Client: The target is an ABC transporter from Actinomycetes, possibly just one domain of it.

Its sequence: MTHEDDLRSWAKGSYTSEAGTELLLRAFGGRYAAVGNPWVHASGITPEGYTENAWIDFEALGEHANNGPYSGGERRFLLLAASLAEDVPVVLSEVVPGLDRQNLDLVLAAIAHAGGSHQHSDIDENDDGSMTLRPGYLDSLHPWPRSLRAV

The starting minibinder: MEYVRLELDGIPYLVPLTPSLPPEAREAAEAGGEDNRARAAFILELVARRGRAYYQKFFIPEHRLRR

Where is the site?

Consultant: It centers on the target's K12–S14 loop and the flanking helical residues W10 and Y15. Binder I11 and Y13 meet the loop, A53 and Q56 lie against target Y15, and binder H63 and R64 lean on target W10. All structures and outcomes here are computed, not measured.

Client: What does the binder mutation L8->I do?

Consultant: L8, on the first strand, has no stable contact with the target. The mutation is predicted to be beneficial and becomes the baseline. I8 reaches target L133, and contacts form with target I123 and P135, while some with G13 and Y15 fade. Added hydrophobic packing probably outweighs those losses.

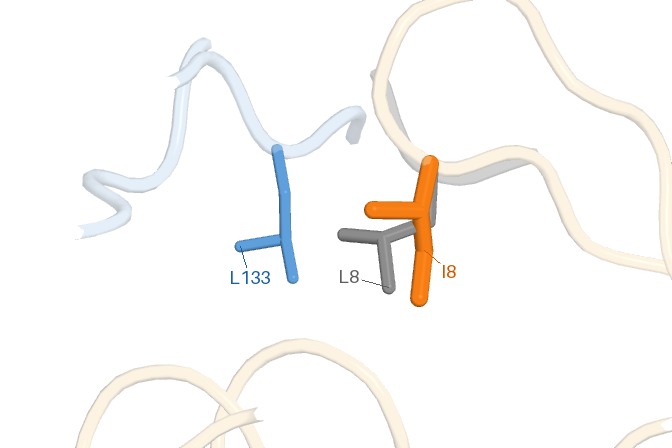
L8->I beside target L133, with the old side chain gray, the new one orange and target residues blue. Throughout, dashed lines are the polar contacts of just the one model drawn; a bond that most other predictions lack is treated as absent in the text.

Client: And P61->D?

Consultant: This loop proline only grazes target K12. The calculation strongly disfavors the candidate, which cannot be placed reliably on the target. Proline's rigidity may help position the following helix.

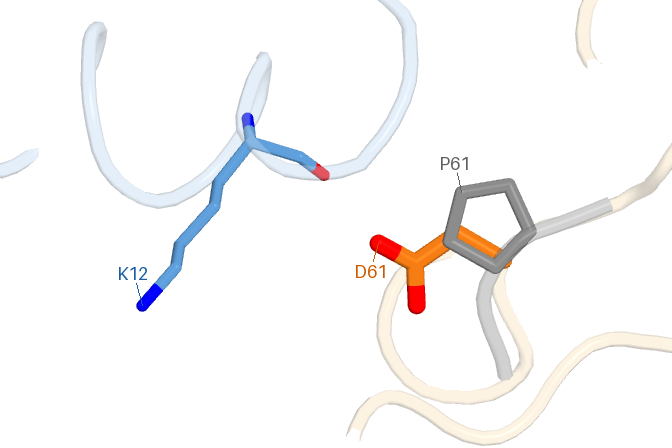
P61->D near target K12, overlaid on the earlier pose.

Client: How about R64->Q?

Consultant: R64, in the fourth helix, rests on target W10 and hydrogen-bonds to S17 and the W10 and A11 backbone. It is a predicted loss. Glutamine keeps only the W10 interactions, and contacts with target I123 lapse elsewhere. Arginine's reach and multiple donors likely suit this spot.

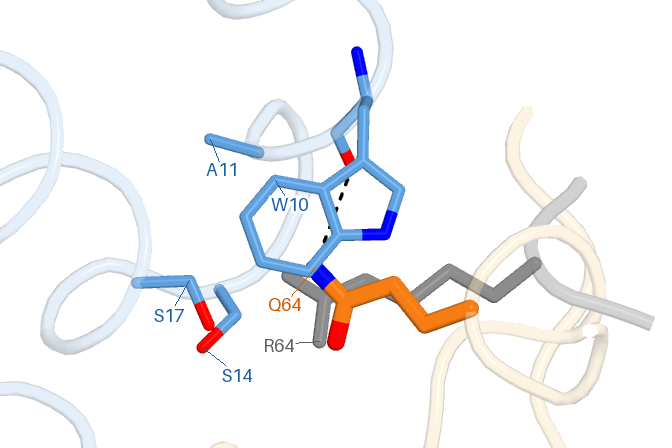
R64->Q with target W10, A11, S14 and S17.

Client: What happens with E7->V + D9->N + R67->E?

Consultant: Strand residue E7 has no lasting partner; in the loops, D9 touches target P135 and R67 lies on target W10 and W55. The candidate underperforms in silico. V7 and N9 merely brush the target, and E67 disengages. Leaving the tryptophans may be costly, though no mutation is isolated.

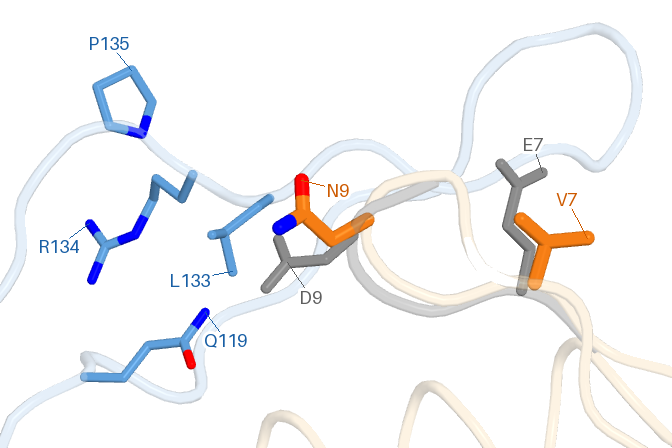
E7->V + D9->N with target Q119, L133, R134 and P135.

Client: And I43->L + L46->I + R67->Y?

Consultant: I43 and L46, in the second helix, lack steady target contacts, while R67 touches those tryptophans. The calculation favors this set, so it is carried forward. Y67 contacts target W10, N53 and W55; L43 and I46 remain unengaged. The binder shifts, regaining contacts at target G13 and Y15 and shedding some at I123, L133 and P135. An aromatic ring plausibly suits the tryptophans, but the credit cannot be divided.

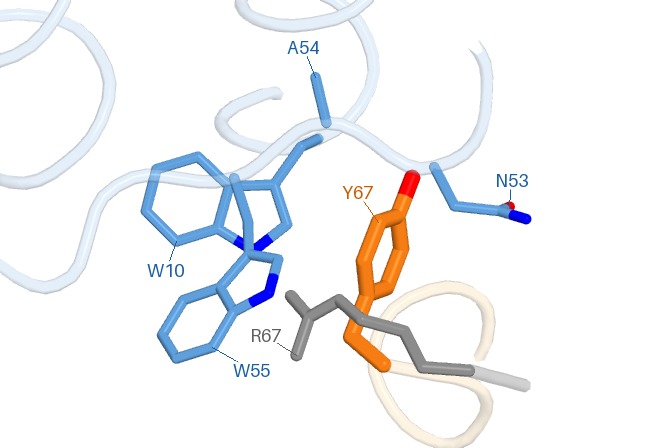
R67->Y among target W10, N53, A54 and W55.

Client: What of A48->P + P61->A + H63->A?

Consultant: A48, in the second helix, skims target L133, and P61 touches target G13. H63 lies against target W10 and bonds to the S9 and W10 backbone. A large predicted loss follows, with no dependable placement. Proline could distort the helix, while the alanines may loosen the loop and remove hydrogen bonds.

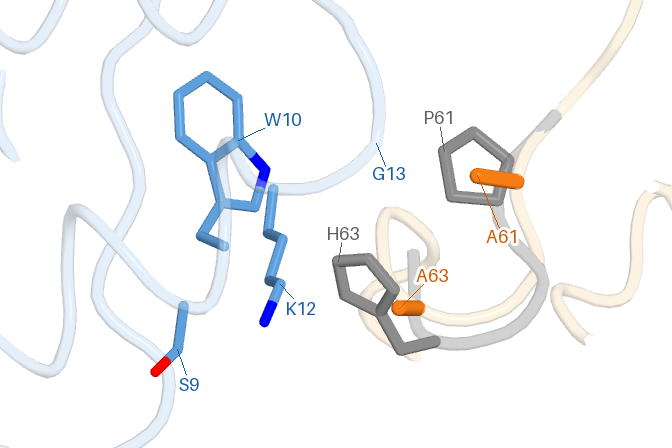
P61->A + H63->A overlaid on the earlier pose, with target S9, W10, K12 and G13.

Client: How does K57->R fare?

Consultant: K57, in the third helix, has no consistent target partner. The mutation is predicted to be strongly deleterious. Arginine finds no partner either, so the contacts leave this unexplained.

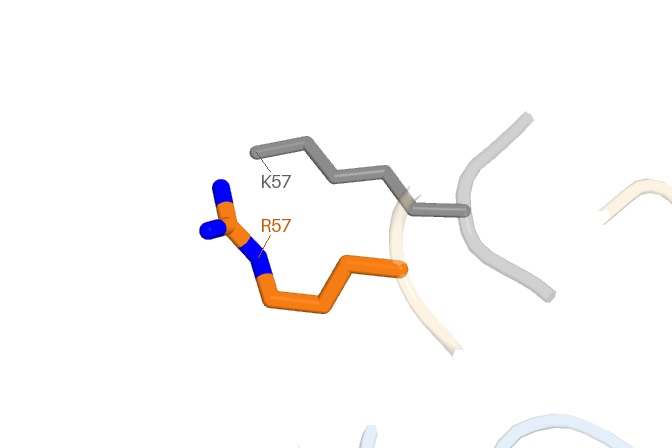
K57->R, with no target residue close enough to draw.

Client: And Y67->A?

Consultant: The terminal tyrosine spans target W10, N53 and W55. Its replacement is heavily disfavored by the calculation. Alanine holds none of those contacts and the binder shifts, suggesting that a large side chain anchors this end.

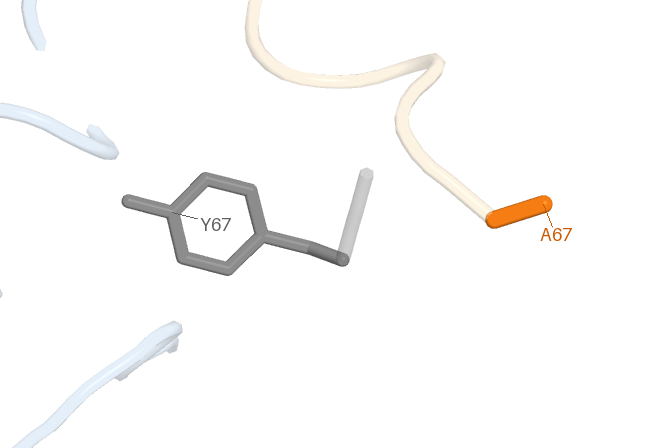
Y67->A, with the old binder overlaid on the new pose and no target residue near enough to draw.

Client: What about A25->V + R50->S + R52->N + K57->R?

Consultant: Helical A25, R50 and K57 make no regular target contact. Loop residue R52 touches target Y15 and hydrogen-bonds to Y137. This candidate outperforms the baseline in silico and replaces it. V25 and N52 are unengaged, S50 grazes target I123, and R57 now forms a salt bridge with target D87. Since K57->R alone fares badly, its value seems to depend on the accompanying mutations.

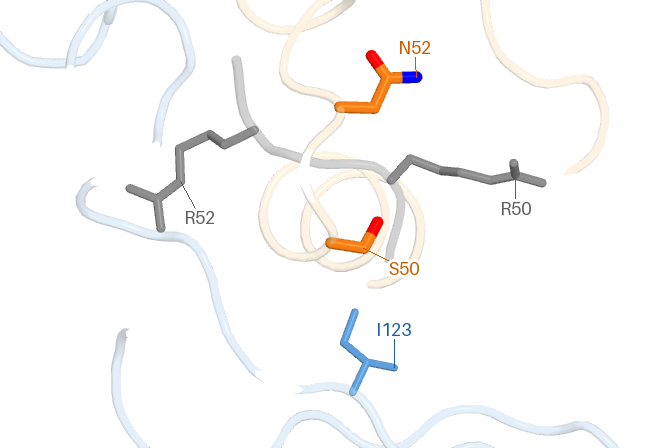
R50->S + R52->N with target I123.

Client: What does A48->E do?

Consultant: A48 now lightly touches target H120. The predicted loss is large, and the binder's position becomes uncertain. A longer, charged side chain may not fit so near the target.

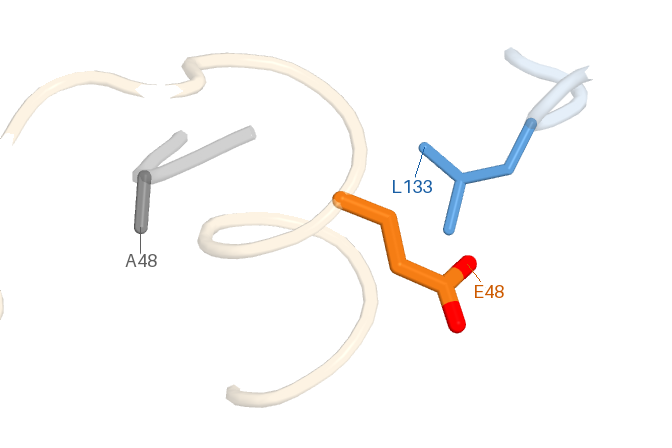
A48->E overlaid on the earlier pose, near target L133.

Client: And I11->T + Y13->I + S50->H?

Consultant: On the second strand, I11 meets target K12, and Y13 lies on target G13 and bonds to its backbone. S50 skims target I123. The calculation strongly disfavors the combination and yields no trustworthy arrangement. The strand may lose its fit to the target loop, although histidine could also contribute.

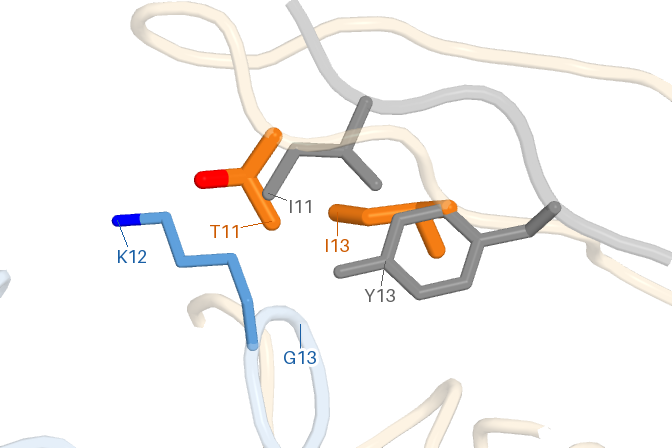
I11->T + Y13->I overlaid on the earlier pose, with target K12 and G13.

Client: How about R49->K + A53->S + R64->K?

Consultant: R49, in the second helix, hydrogen-bonds to target S121 and lies along S121, L133 and Y137. A53, in the third, touches target Y15, and R64 bonds to target W10 and S17. The candidate badly underperforms in silico. At target S121, K49 retains only the backbone-to-backbone bond. K64 loses the bond to target W10, while S53 adds bonds to target G115 and H120. Those additions apparently cannot make up for the arginines, unless serine itself is unhelpful.

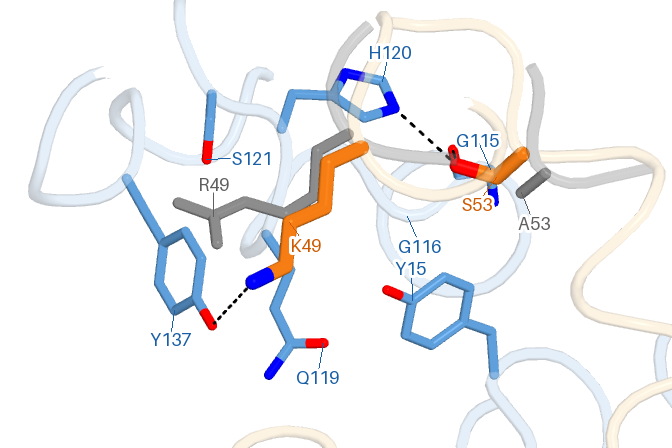
R49->K + A53->S with target Y15, G115, H120, S121 and Y137.

Client: What comes of F42->A + A53->S + Q56->R + Y67->M?

Consultant: F42, in the second helix, contacts target L133. A53 and Q56 touch target Y15, with Q56 also meeting target S14 and bonding to the G13 and Y15 backbone. Y67 covers target W10, N53 and W55. The set is predicted to be deleterious. S53 adds the same bonds, but A42 releases target L133, R56 loses its bond to target Y15, and M67 misses target N53. The salt bridge also disappears. These scattered losses probably add up.

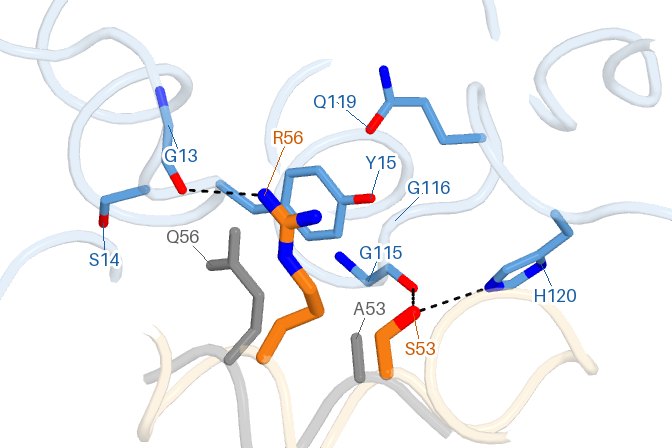
A53->S + Q56->R with target G13, S14, Y15, G115 and H120.

Client: And D9->L?

Consultant: Loop residue D9 currently hydrogen-bonds to target Y137. Here there is a predicted gain, and the candidate becomes the baseline. Leucine rests against that tyrosine instead. Elsewhere, I11 reaches target G13, and R49 and R64 add bonds to the target backbone at R134 and A11, respectively. A nonpolar neighbor may suit the ring and avoid the cost of partly burying a charge.

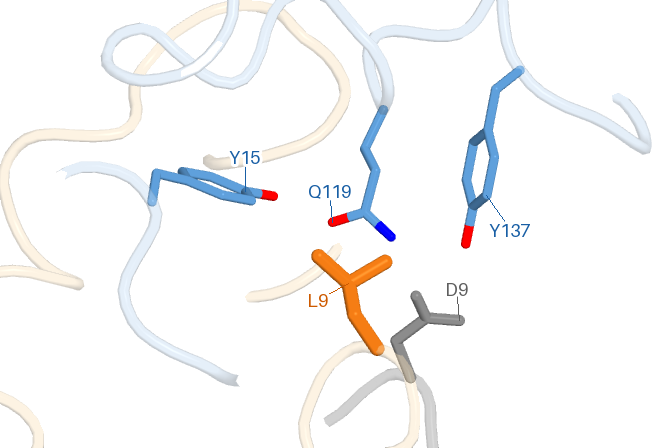
D9->L with target Y15, Q119 and Y137.

Client: What about R66->K?

Consultant: R66, in the fourth helix, hydrogen-bonds to target N53. The swap is predicted to be neutral, so the baseline stands. Lysine only brushes that residue, suggesting the bond contributes little.

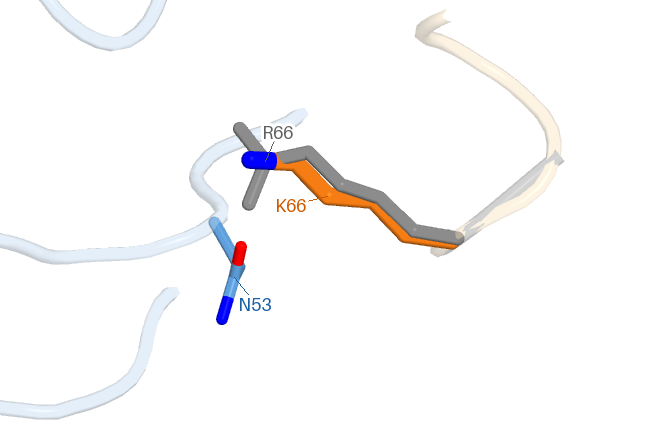
R66->K beside target N53.

Client: And Q56->N + R64->Y + Y67->F?

Consultant: Q56 bonds to target G13 and Y15, R64 bonds to target W10, A11 and S17, and Y67 spans target W10, N53 and W55. This is predicted to be strongly deleterious. N56 keeps its bonds but leaves target S14, Y64 loses the bond to target W10, and F67 touches only target W55. Binder L9 and R66 lose their contacts too. A poorer fit around target W10 is a plausible cause, but no single mutation can be blamed.

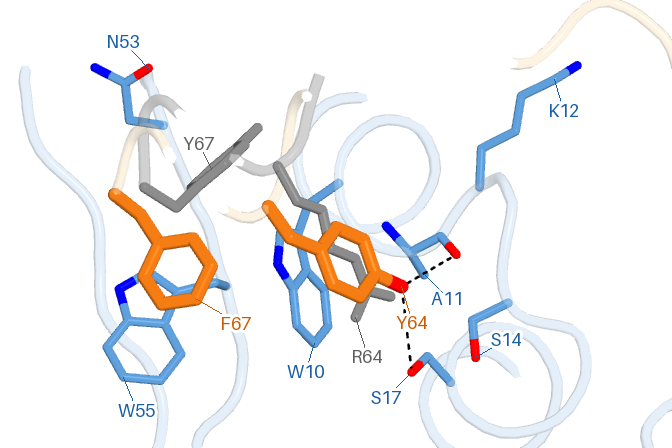
R64->Y + Y67->F with target W10, A11, S14, S17, N53 and W55.

Client: Which design comes out best overall?

Consultant: The one carrying L8->I + D9->L + A25->V + I43->L + L46->I + R50->S + R52->N + K57->R + R67->Y. It far outperforms the start in silico, and its interface is predicted with confidence.

Its sequence: MEYVRLEILGIPYLVPLTPSLPPEVREAAEAGGEDNRARAAFLLEIVARSGNAYYQRFFIPEHRLRY

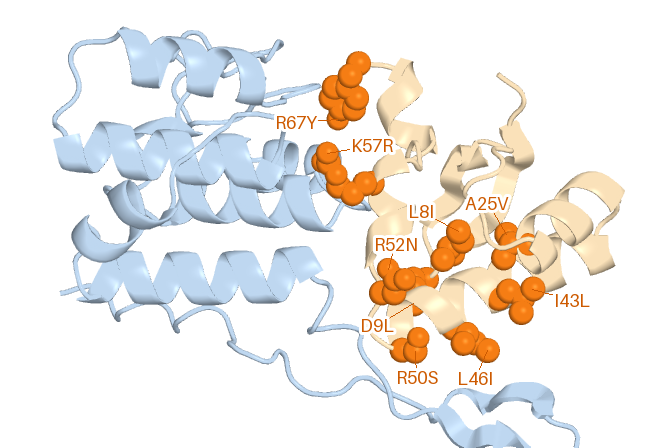
The final complex, with the target pale blue, the binder pale orange and side chains that differ from the start as orange spheres.

Client: So what does this target want from a binder?

Consultant: The predictions favor hydrogen bonds to the target backbone between S9 and Y15, with aromatic and nonpolar packing on either side. Single mutations support binder R64 as a long hydrogen-bond donor, Y67 against the target's tryptophans, a rigid P61, and hydrophobic L9 beside target Y137. I8 is also favored, though its initial contact does not persist.

Contacts and combined mutations suggest, less firmly, keeping binder I11 and Y13 on the target loop, polar Q56 and H63 for backbone bonds, F42 and I46 against target L133, and R49 at target S121. Binder R57 can pair with target D87, but only in some backgrounds, while position 66 tolerates lysine.

The predictions argue against acidic residues at binder positions 48 and 61, shortening R64, and stripping the ring from Y67. Even conservative swaps need checking in context, and an extra hydrogen bond does not guarantee a predicted gain.